# A nanobody against a YhcH/YjgK/YiaL family protein

When a protein surface mixes charged and greasy side chains, a binder faces a chemical problem: how can it cover the greasy parts while replacing the water it strips from the charges? A largely helical site on a YhcH/YjgK/YiaL family protein posed that problem to a nanobody.

Target sequence: MIYDTLNNLPNYLGMSDNLDAVIEFVMARDINNLPAGKTRIDGDKAVVTVSTVTPQTSDKALFQRRDDHLTLETDLEGSELFEVSLGELTPTRPADEAADLTVGTAGTSIAGMLCEGRFALYLAGEPYKSGLKAQGCGKLKKAVFSIELDEDEEAE

Starting nanobody: EVQLVESGGGLVQPGGSLRLSCTTSTSSSNVKLSGWYRQAPGKQRELVASILSSGSKEYADSMKGRFTISRDNARNTVFLEMNNLTTEDTAVYYCNAYVRRSIGRVEQYWGQGTQVTVSS

Structure prediction before any mutation:
Amino acid sequence: MIYDTLNNLPNYLGMSDNLDAVIEFVMARDINNLPAGKTRIDGDKAVVTVSTVTPQTSDKALFQRRDDHLTLETDLEGSELFEVSLGELTPTRPADEAADLTVGTAGTSIAGMLCEGRFALYLAGEPYKSGLKAQGCGKLKKAVFSIELDEDEEAE
Amino acid sequence: EVQLVESGGGLVQPGGSLRLSCTTSTSSSNVKLSGWYRQAPGKQRELVASILSSGSKEYADSMKGRFTISRDNARNTVFLEMNNLTTEDTAVYYCNAYVRRSIGRVEQYWGQGTQVTVSS
Repeated sequence: MIYDTLNNLPNYLGMSDNLDAVIEFVMARDINNLPAGKTRIDGDKAVVTVSTVTPQTSDKALFQRRDDHLTLETDLEGSELFEVSLGELTPTRPADEAADLTVGTAGTSIAGMLCEGRFALYLAGEPYKSGLKAQGCGKLKKAVFSIELDEDEEAE
Repeated sequence: EVQLVESGGGLVQPGGSLRLSCTTSTSSSNVKLSGWYRQAPGKQRELVASILSSGSKEYADSMKGRFTISRDNARNTVFLEMNNLTTEDTAVYYCNAYVRRSIGRVEQYWGQGTQVTVSS
């Protein structure tokens, strides 16, 4: 995972074209002004969803994994805890292929806090929990960027 | 030290056109994101257009269809073509670039600005 401040997003330019489009989008505007729901940044390749969620405790949350997307998350209001696994995810239900989503159990390897002005970038294949209850935070407003993996320029 | 040099500003009549240029002192391969901003007297600096190294572009809503951002990598230059200019486009126009300095370090640079004045 990558964990940094929003002001440091330009340091990650050049890693992928679809991530670059998200970085440009964030640098060009105040993301606090984004409407609730989905906004397309580059068709289906880069989409942001703004929502309000009730955080849950880690024991009630499942790890999530996406095999074909990067996920960039930032809190517009409130704070949350997150967990990342370096291990394998054991699915607890069939994968949702349309959403590129597998959920299940995994061993926690790292934990941290996300709040206003910070972002977490969860990599493809990386199990994580987000939106976890931080002390004194009962409501979150989040921006979640879904970022399609770039096509590999090397032929198979 | 990276330097950005703007040119092409000046006085133009309403309905006219200008082409602004911004030349960087570093290779275009190091420039990850370029943009044009403007600041009119008494207003905040606002984005006009930006262009990624991939060629992907963003425009402020009020500029769509009138302004075009482009780049010439061989000359380390970014252009802003401005058409159908009005007095509301009168401002100082600033070039901006995010330049890779080393692995994991991208830094932002600003030009000195070029004046665009639209009047009859």

All the structures and effects here came from computation, and none from experiment. Numbering runs sequentially along each chain, without an antibody scheme. Mutations were always in the nanobody, and each variant was compared with its parent, the best design up to that point.

## The CDR2 and CDR3 loops

We begin with Y to S at position 98, which decreased predicted affinity. This removed an aromatic ring from CDR3, but neither the starting nanobody nor the variant could be placed reliably on the target, so we cannot blame a particular contact.

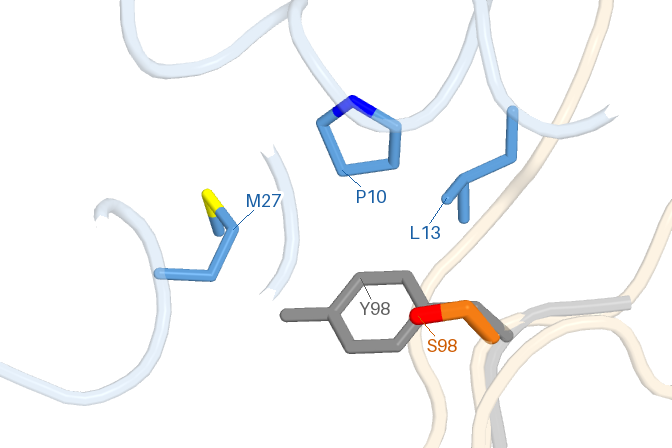
Y to S at position 98, with the old side chain in gray, the new one in orange, and target P10, L13 and M27 in blue. Only one of the repeated predictions is pictured each time, with dashes for its possible hydrogen bonds; the discussion ignores those that don't recur across predictions.

The variant with S to P at position 50, L to Y at 52, Y to E at 98 and R to F at 105 showed reduced binding in the model. Proline restricts the backbone and may have strained CDR2, but without a dependable pose the cause stayed open.

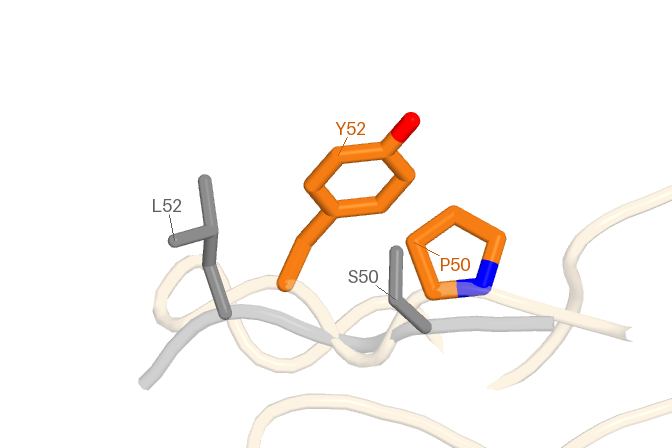
L to Y at position 52 and S to P at 50, with the old binder laid onto the new pose and no target residue near enough to draw.

With S to P at position 54, binding was likely to be poorer. CDR2 gave up a hydroxyl and some flexibility, and its placement remained uncertain.

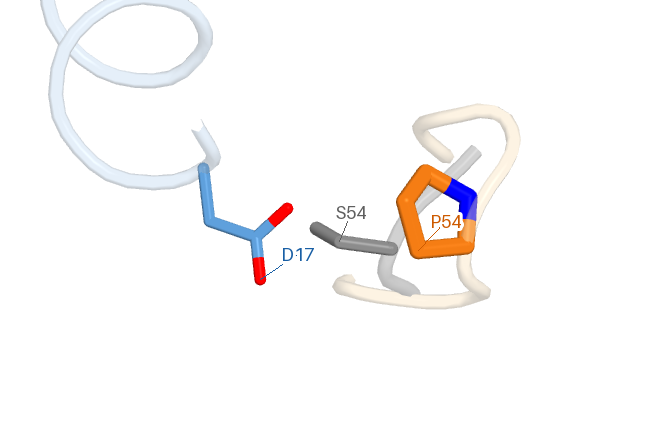
S to P at position 54, with target D17.

As a result of L to F at position 33, L to V at 52, S to D at 54 and E to D at 58, computed affinity fell. Again no clear binding mode emerged, and the four effects could not be separated.

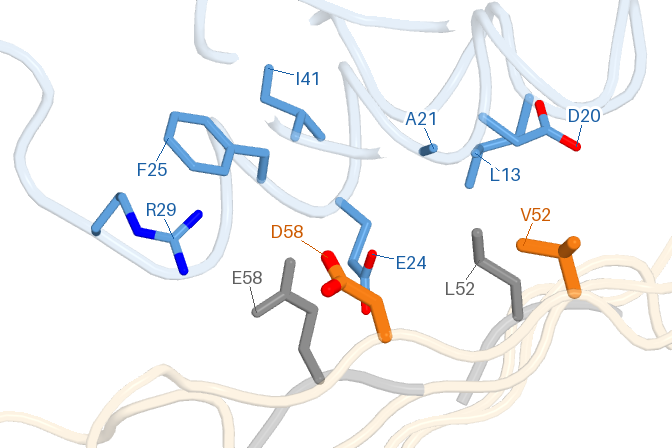
E to D at position 58 and L to V at 52, with target residues including D20, A21, E24 and R29.

The variant combining S to P at position 54, E to Q at 58, R to S at 105 and V to N at 106 showed weaker predicted binding. The proline had already been unfavorable alone, but there were no trustworthy contacts to tell us what the rest did.

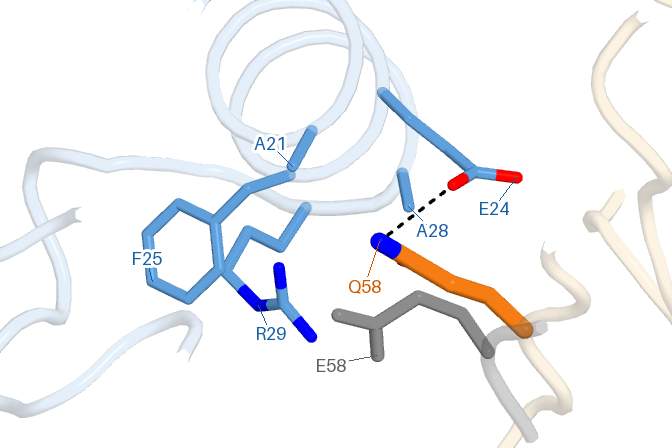
E to Q at position 58, with target A21, E24, F25, A28 and R29.

With V to L at position 106, binding was expected to be poorer. A longer hydrophobic side chain left the pose unresolved, and the starting nanobody remained the parent.

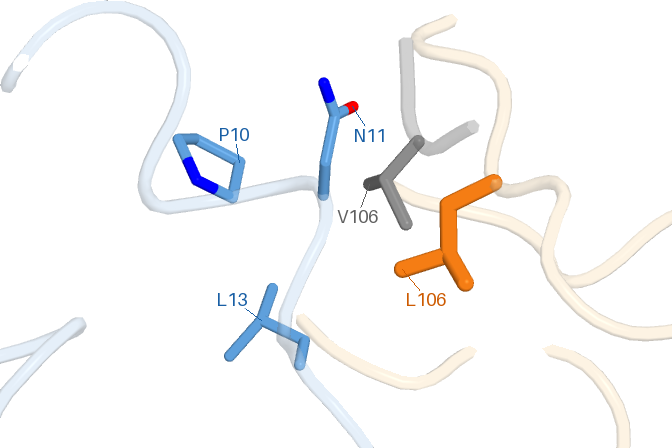
V to L at position 106, with target P10, N11 and L13.

As a result of S to N at position 50, predicted affinity rose sharply. The nanobody now had a well-defined pose, in which its N50 lay against target E24 and hydrogen-bonded to it. Asparagine reaches farther than serine, which plausibly brought a donor within range of the carboxylate. This variant became the parent.

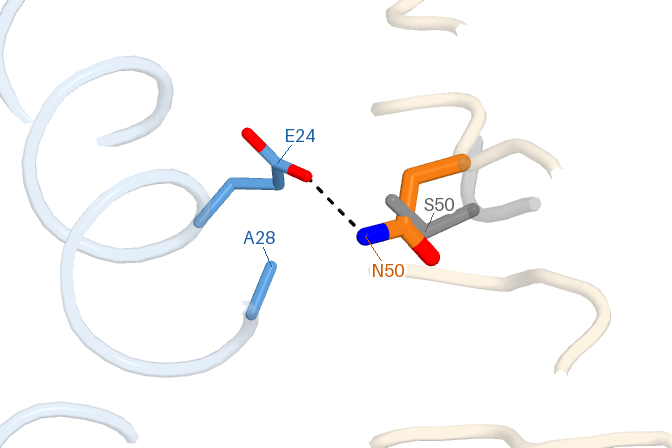
S to N at position 50, with target E24 and A28.

## Around the target's acidic helix

The variant with L to M at position 52, S to G at 53, E to R at 58 and V to Y at 106 showed greatly reduced modelled binding. In the parent, L52 had rested on target D20 and A21, E58 had formed a salt bridge with target R29, and V106 had covered target P10 and N11. The variant had no reliable pose. An arginine facing R29 could be repelled, though that mutation was never tested alone.

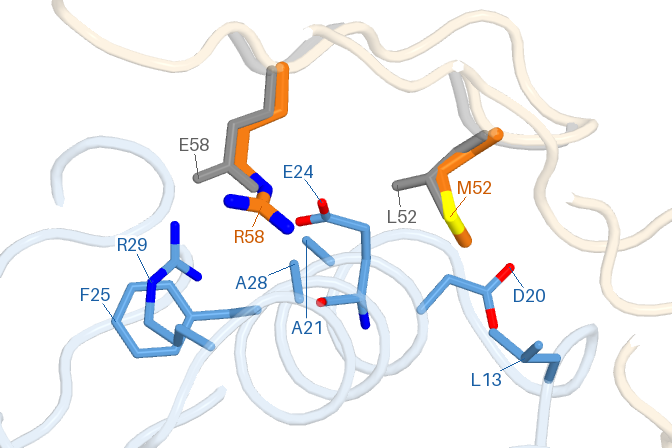
E to R at position 58 and L to M at 52, laid onto the parent's pose, with target residues including D20, A21, E24 and R29.

With N to K at position 50, binding was likely to be poorer. Lysine replaced the hydrogen bond to target E24 with a salt bridge, which sounds attractive. But the nanobody shifted: its L33 and Y37 gained contacts, while its L52 left target D20 and its E58 left target E24. Perhaps lysine was too long to meet E24 without disturbing the surrounding fit.

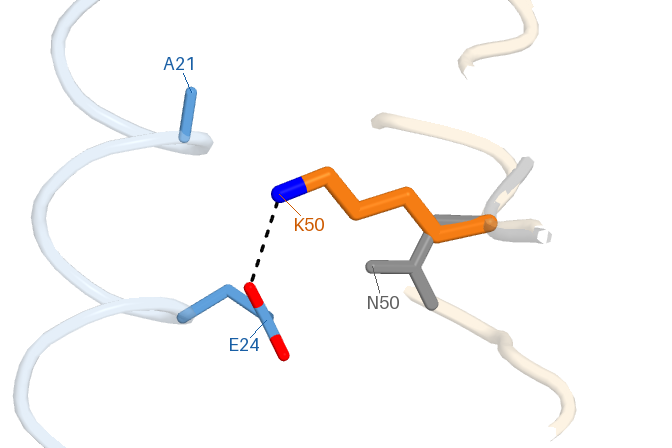
N to K at position 50, with the old binder laid onto the new pose beside target A21 and E24.

As a result of L to E at position 52, computed affinity dropped steeply. Leucine had lain across target D20 and A21, whereas glutamate left the complex without a credible arrangement. Trading a greasy contact for a negative charge beside an acidic helix was the likely cost.

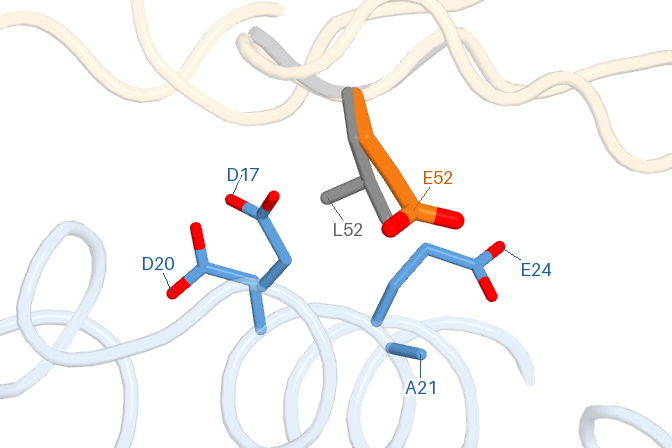
L to E at position 52, laid onto the parent's pose, with target D17, D20, A21 and E24.

The variant carrying L to F at position 33, N to Y at 50, Y to T at 98 and G to F at 104 showed much weaker predicted binding. The parent's L33 and N50 had both met target E24, and its Y98 had touched target P10, L13 and M27. The pose now became uncertain, possibly through crowding around E24 or loss of the ring at 98.

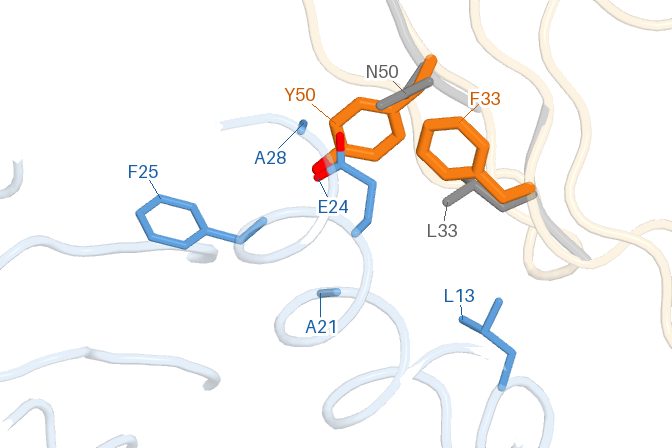
N to Y at position 50 and L to F at 33, laid onto the parent's pose, with target L13, A21, E24, F25 and A28.

With S to R at position 53, S to V at 54, E to N at 58 and V to F at 106, binding was expected to be far poorer. The serines had only grazed target D20 and D17, while positions 58 and 106 had been well engaged. No convincing pose remained. Losing the charge opposite target R29 or adding bulk near target P10 may have contributed.

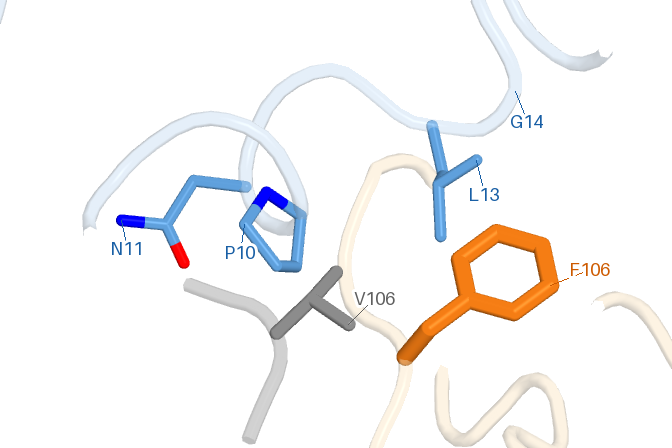
V to F at position 106, with target P10, N11, L13 and G14.

As a result of E to D at position 58, predicted affinity increased greatly. Like glutamate, aspartate formed a salt bridge with target R29 while sitting against the like-charged target E24. Elsewhere, the nanobody's Y98 lost touch with target M27. These contacts did not explain the gain, although a shorter acid may hold its bridge at less cost in flexibility. D58 joined N50 in the new parent.

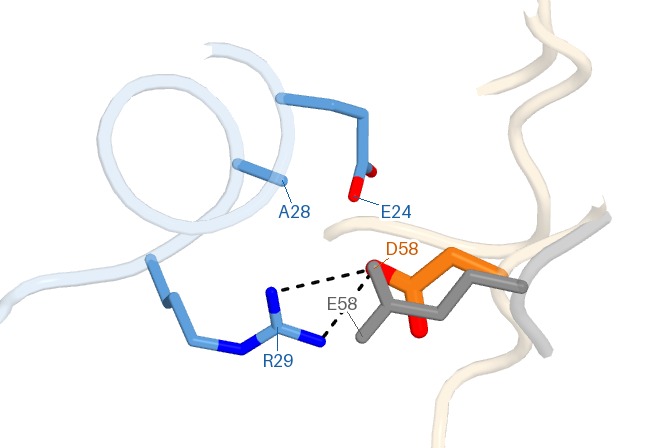
E to D at position 58, with target E24, A28 and R29.

## The patches around target N11 and D20

The variant with V to T at position 106 showed essentially unchanged binding in the model. Threonine, similar in shape to valine, kept the packing against target P10 and the backbone hydrogen bond to target N11, but lost the packing on N11. It added a hydrogen bond to the P10 backbone, and the nanobody's R100 and G104 gained hydrogen bonds nearby. These may only have repaid the cost of displacing water. The parent kept valine.

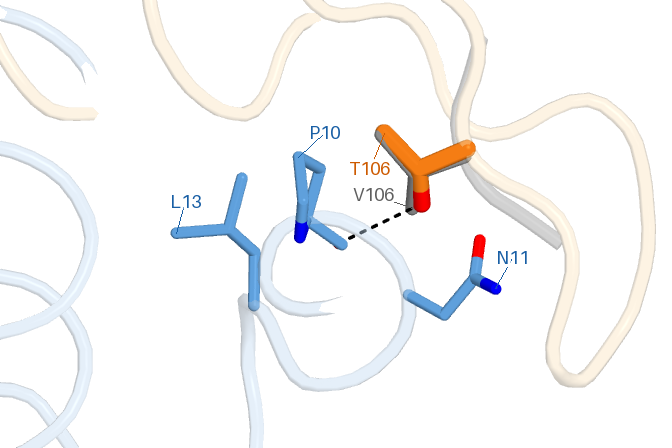
V to T at position 106, with target P10, N11 and L13.

With L to Y at position 52, binding was likely to be much poorer. In this parent, leucine had covered target D20, A21 and E24; tyrosine covered D17, D20 and A21, and the nanobody moved. Its Y37, S54 and S56 gained hydrogen bonds, but its N50 lost target E24 and its L47 lost target A28. The larger ring seemed to displace contacts that mattered more than the new ones.

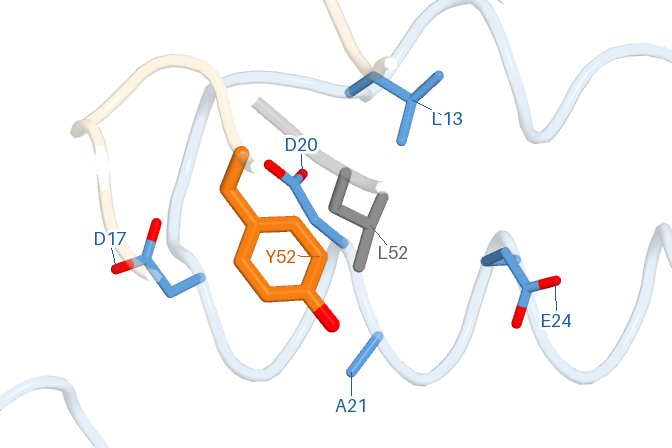
L to Y at position 52, with target L13, D17, D20, A21 and E24.

As a result of S to A at position 28, G to F at 104, R to I at 105 and V to T at 106, predicted affinity increased. Where glycine had only brushed target N11, F104 hydrogen-bonded to it through its own backbone and leaned on target Y12. T106 again bonded to the target backbone at P10, and the nanobody's R100 did so at N11 and L13. Before and after, position 105 hardly met the target and position 28 made no lasting contact. Since threonine alone had been neutral, the new ring was a plausible contributor, but no variant isolated it. All four mutations were kept.

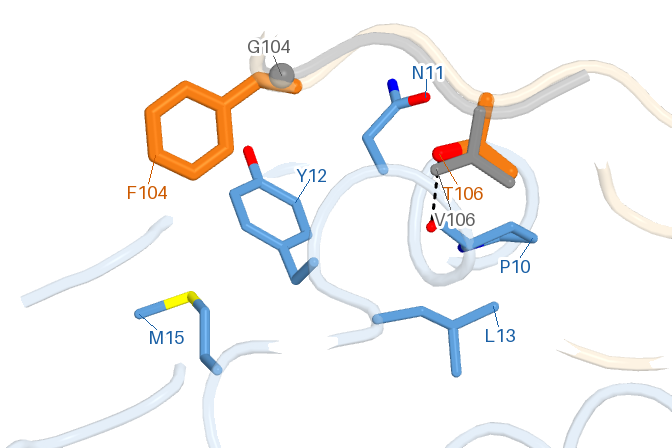
V to T at position 106 and G to F at 104, with target P10, N11, Y12, L13 and M15.

## The whole interface

That variant was the best overall, with a confidently modelled interface and far better predicted binding than the start. It carried A28, N50, D58, F104, I105 and T106.

Final nanobody: EVQLVESGGGLVQPGGSLRLSCTTSTSASNVKLSGWYRQAPGKQRELVANILSSGSKDYADSMKGRFTISRDNARNTVFLEMNNLTTEDTAVYYCNAYVRRSIFITEQYWGQGTQVTVSS

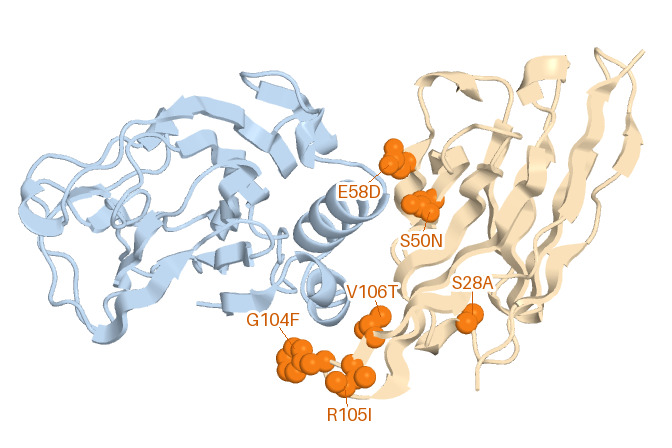
The final complex, with the target in pale blue, the binder in pale orange and side chains that differ from the start as orange spheres.

So what did this target want? The predictions favored a CDR2 fitted closely to the acidic helix: a compact, neutral hydrogen-bond donor at 50 for target E24, leucine at 52 across target D20, A21 and E24, and a short acid at 58 for target R29. The nanobody's K32, L33 and L47 added packing on target L13, E24 and A28, respectively.

In CDR3, the favored design placed aromatic rings at 98 and 104 against target P10 and Y12, while R100 and T106 bonded to the target backbone. The gain with F104 and T106, however, appeared only within a group of mutations.

The predictions argued against an acid or a large ring at 52 and a long cation at 50. Less certainly, they disfavored removing the acid at 58 or adding bulk at 106. New salt bridges and hydrogen bonds brought no predicted benefit when the nanobody shifted to make them.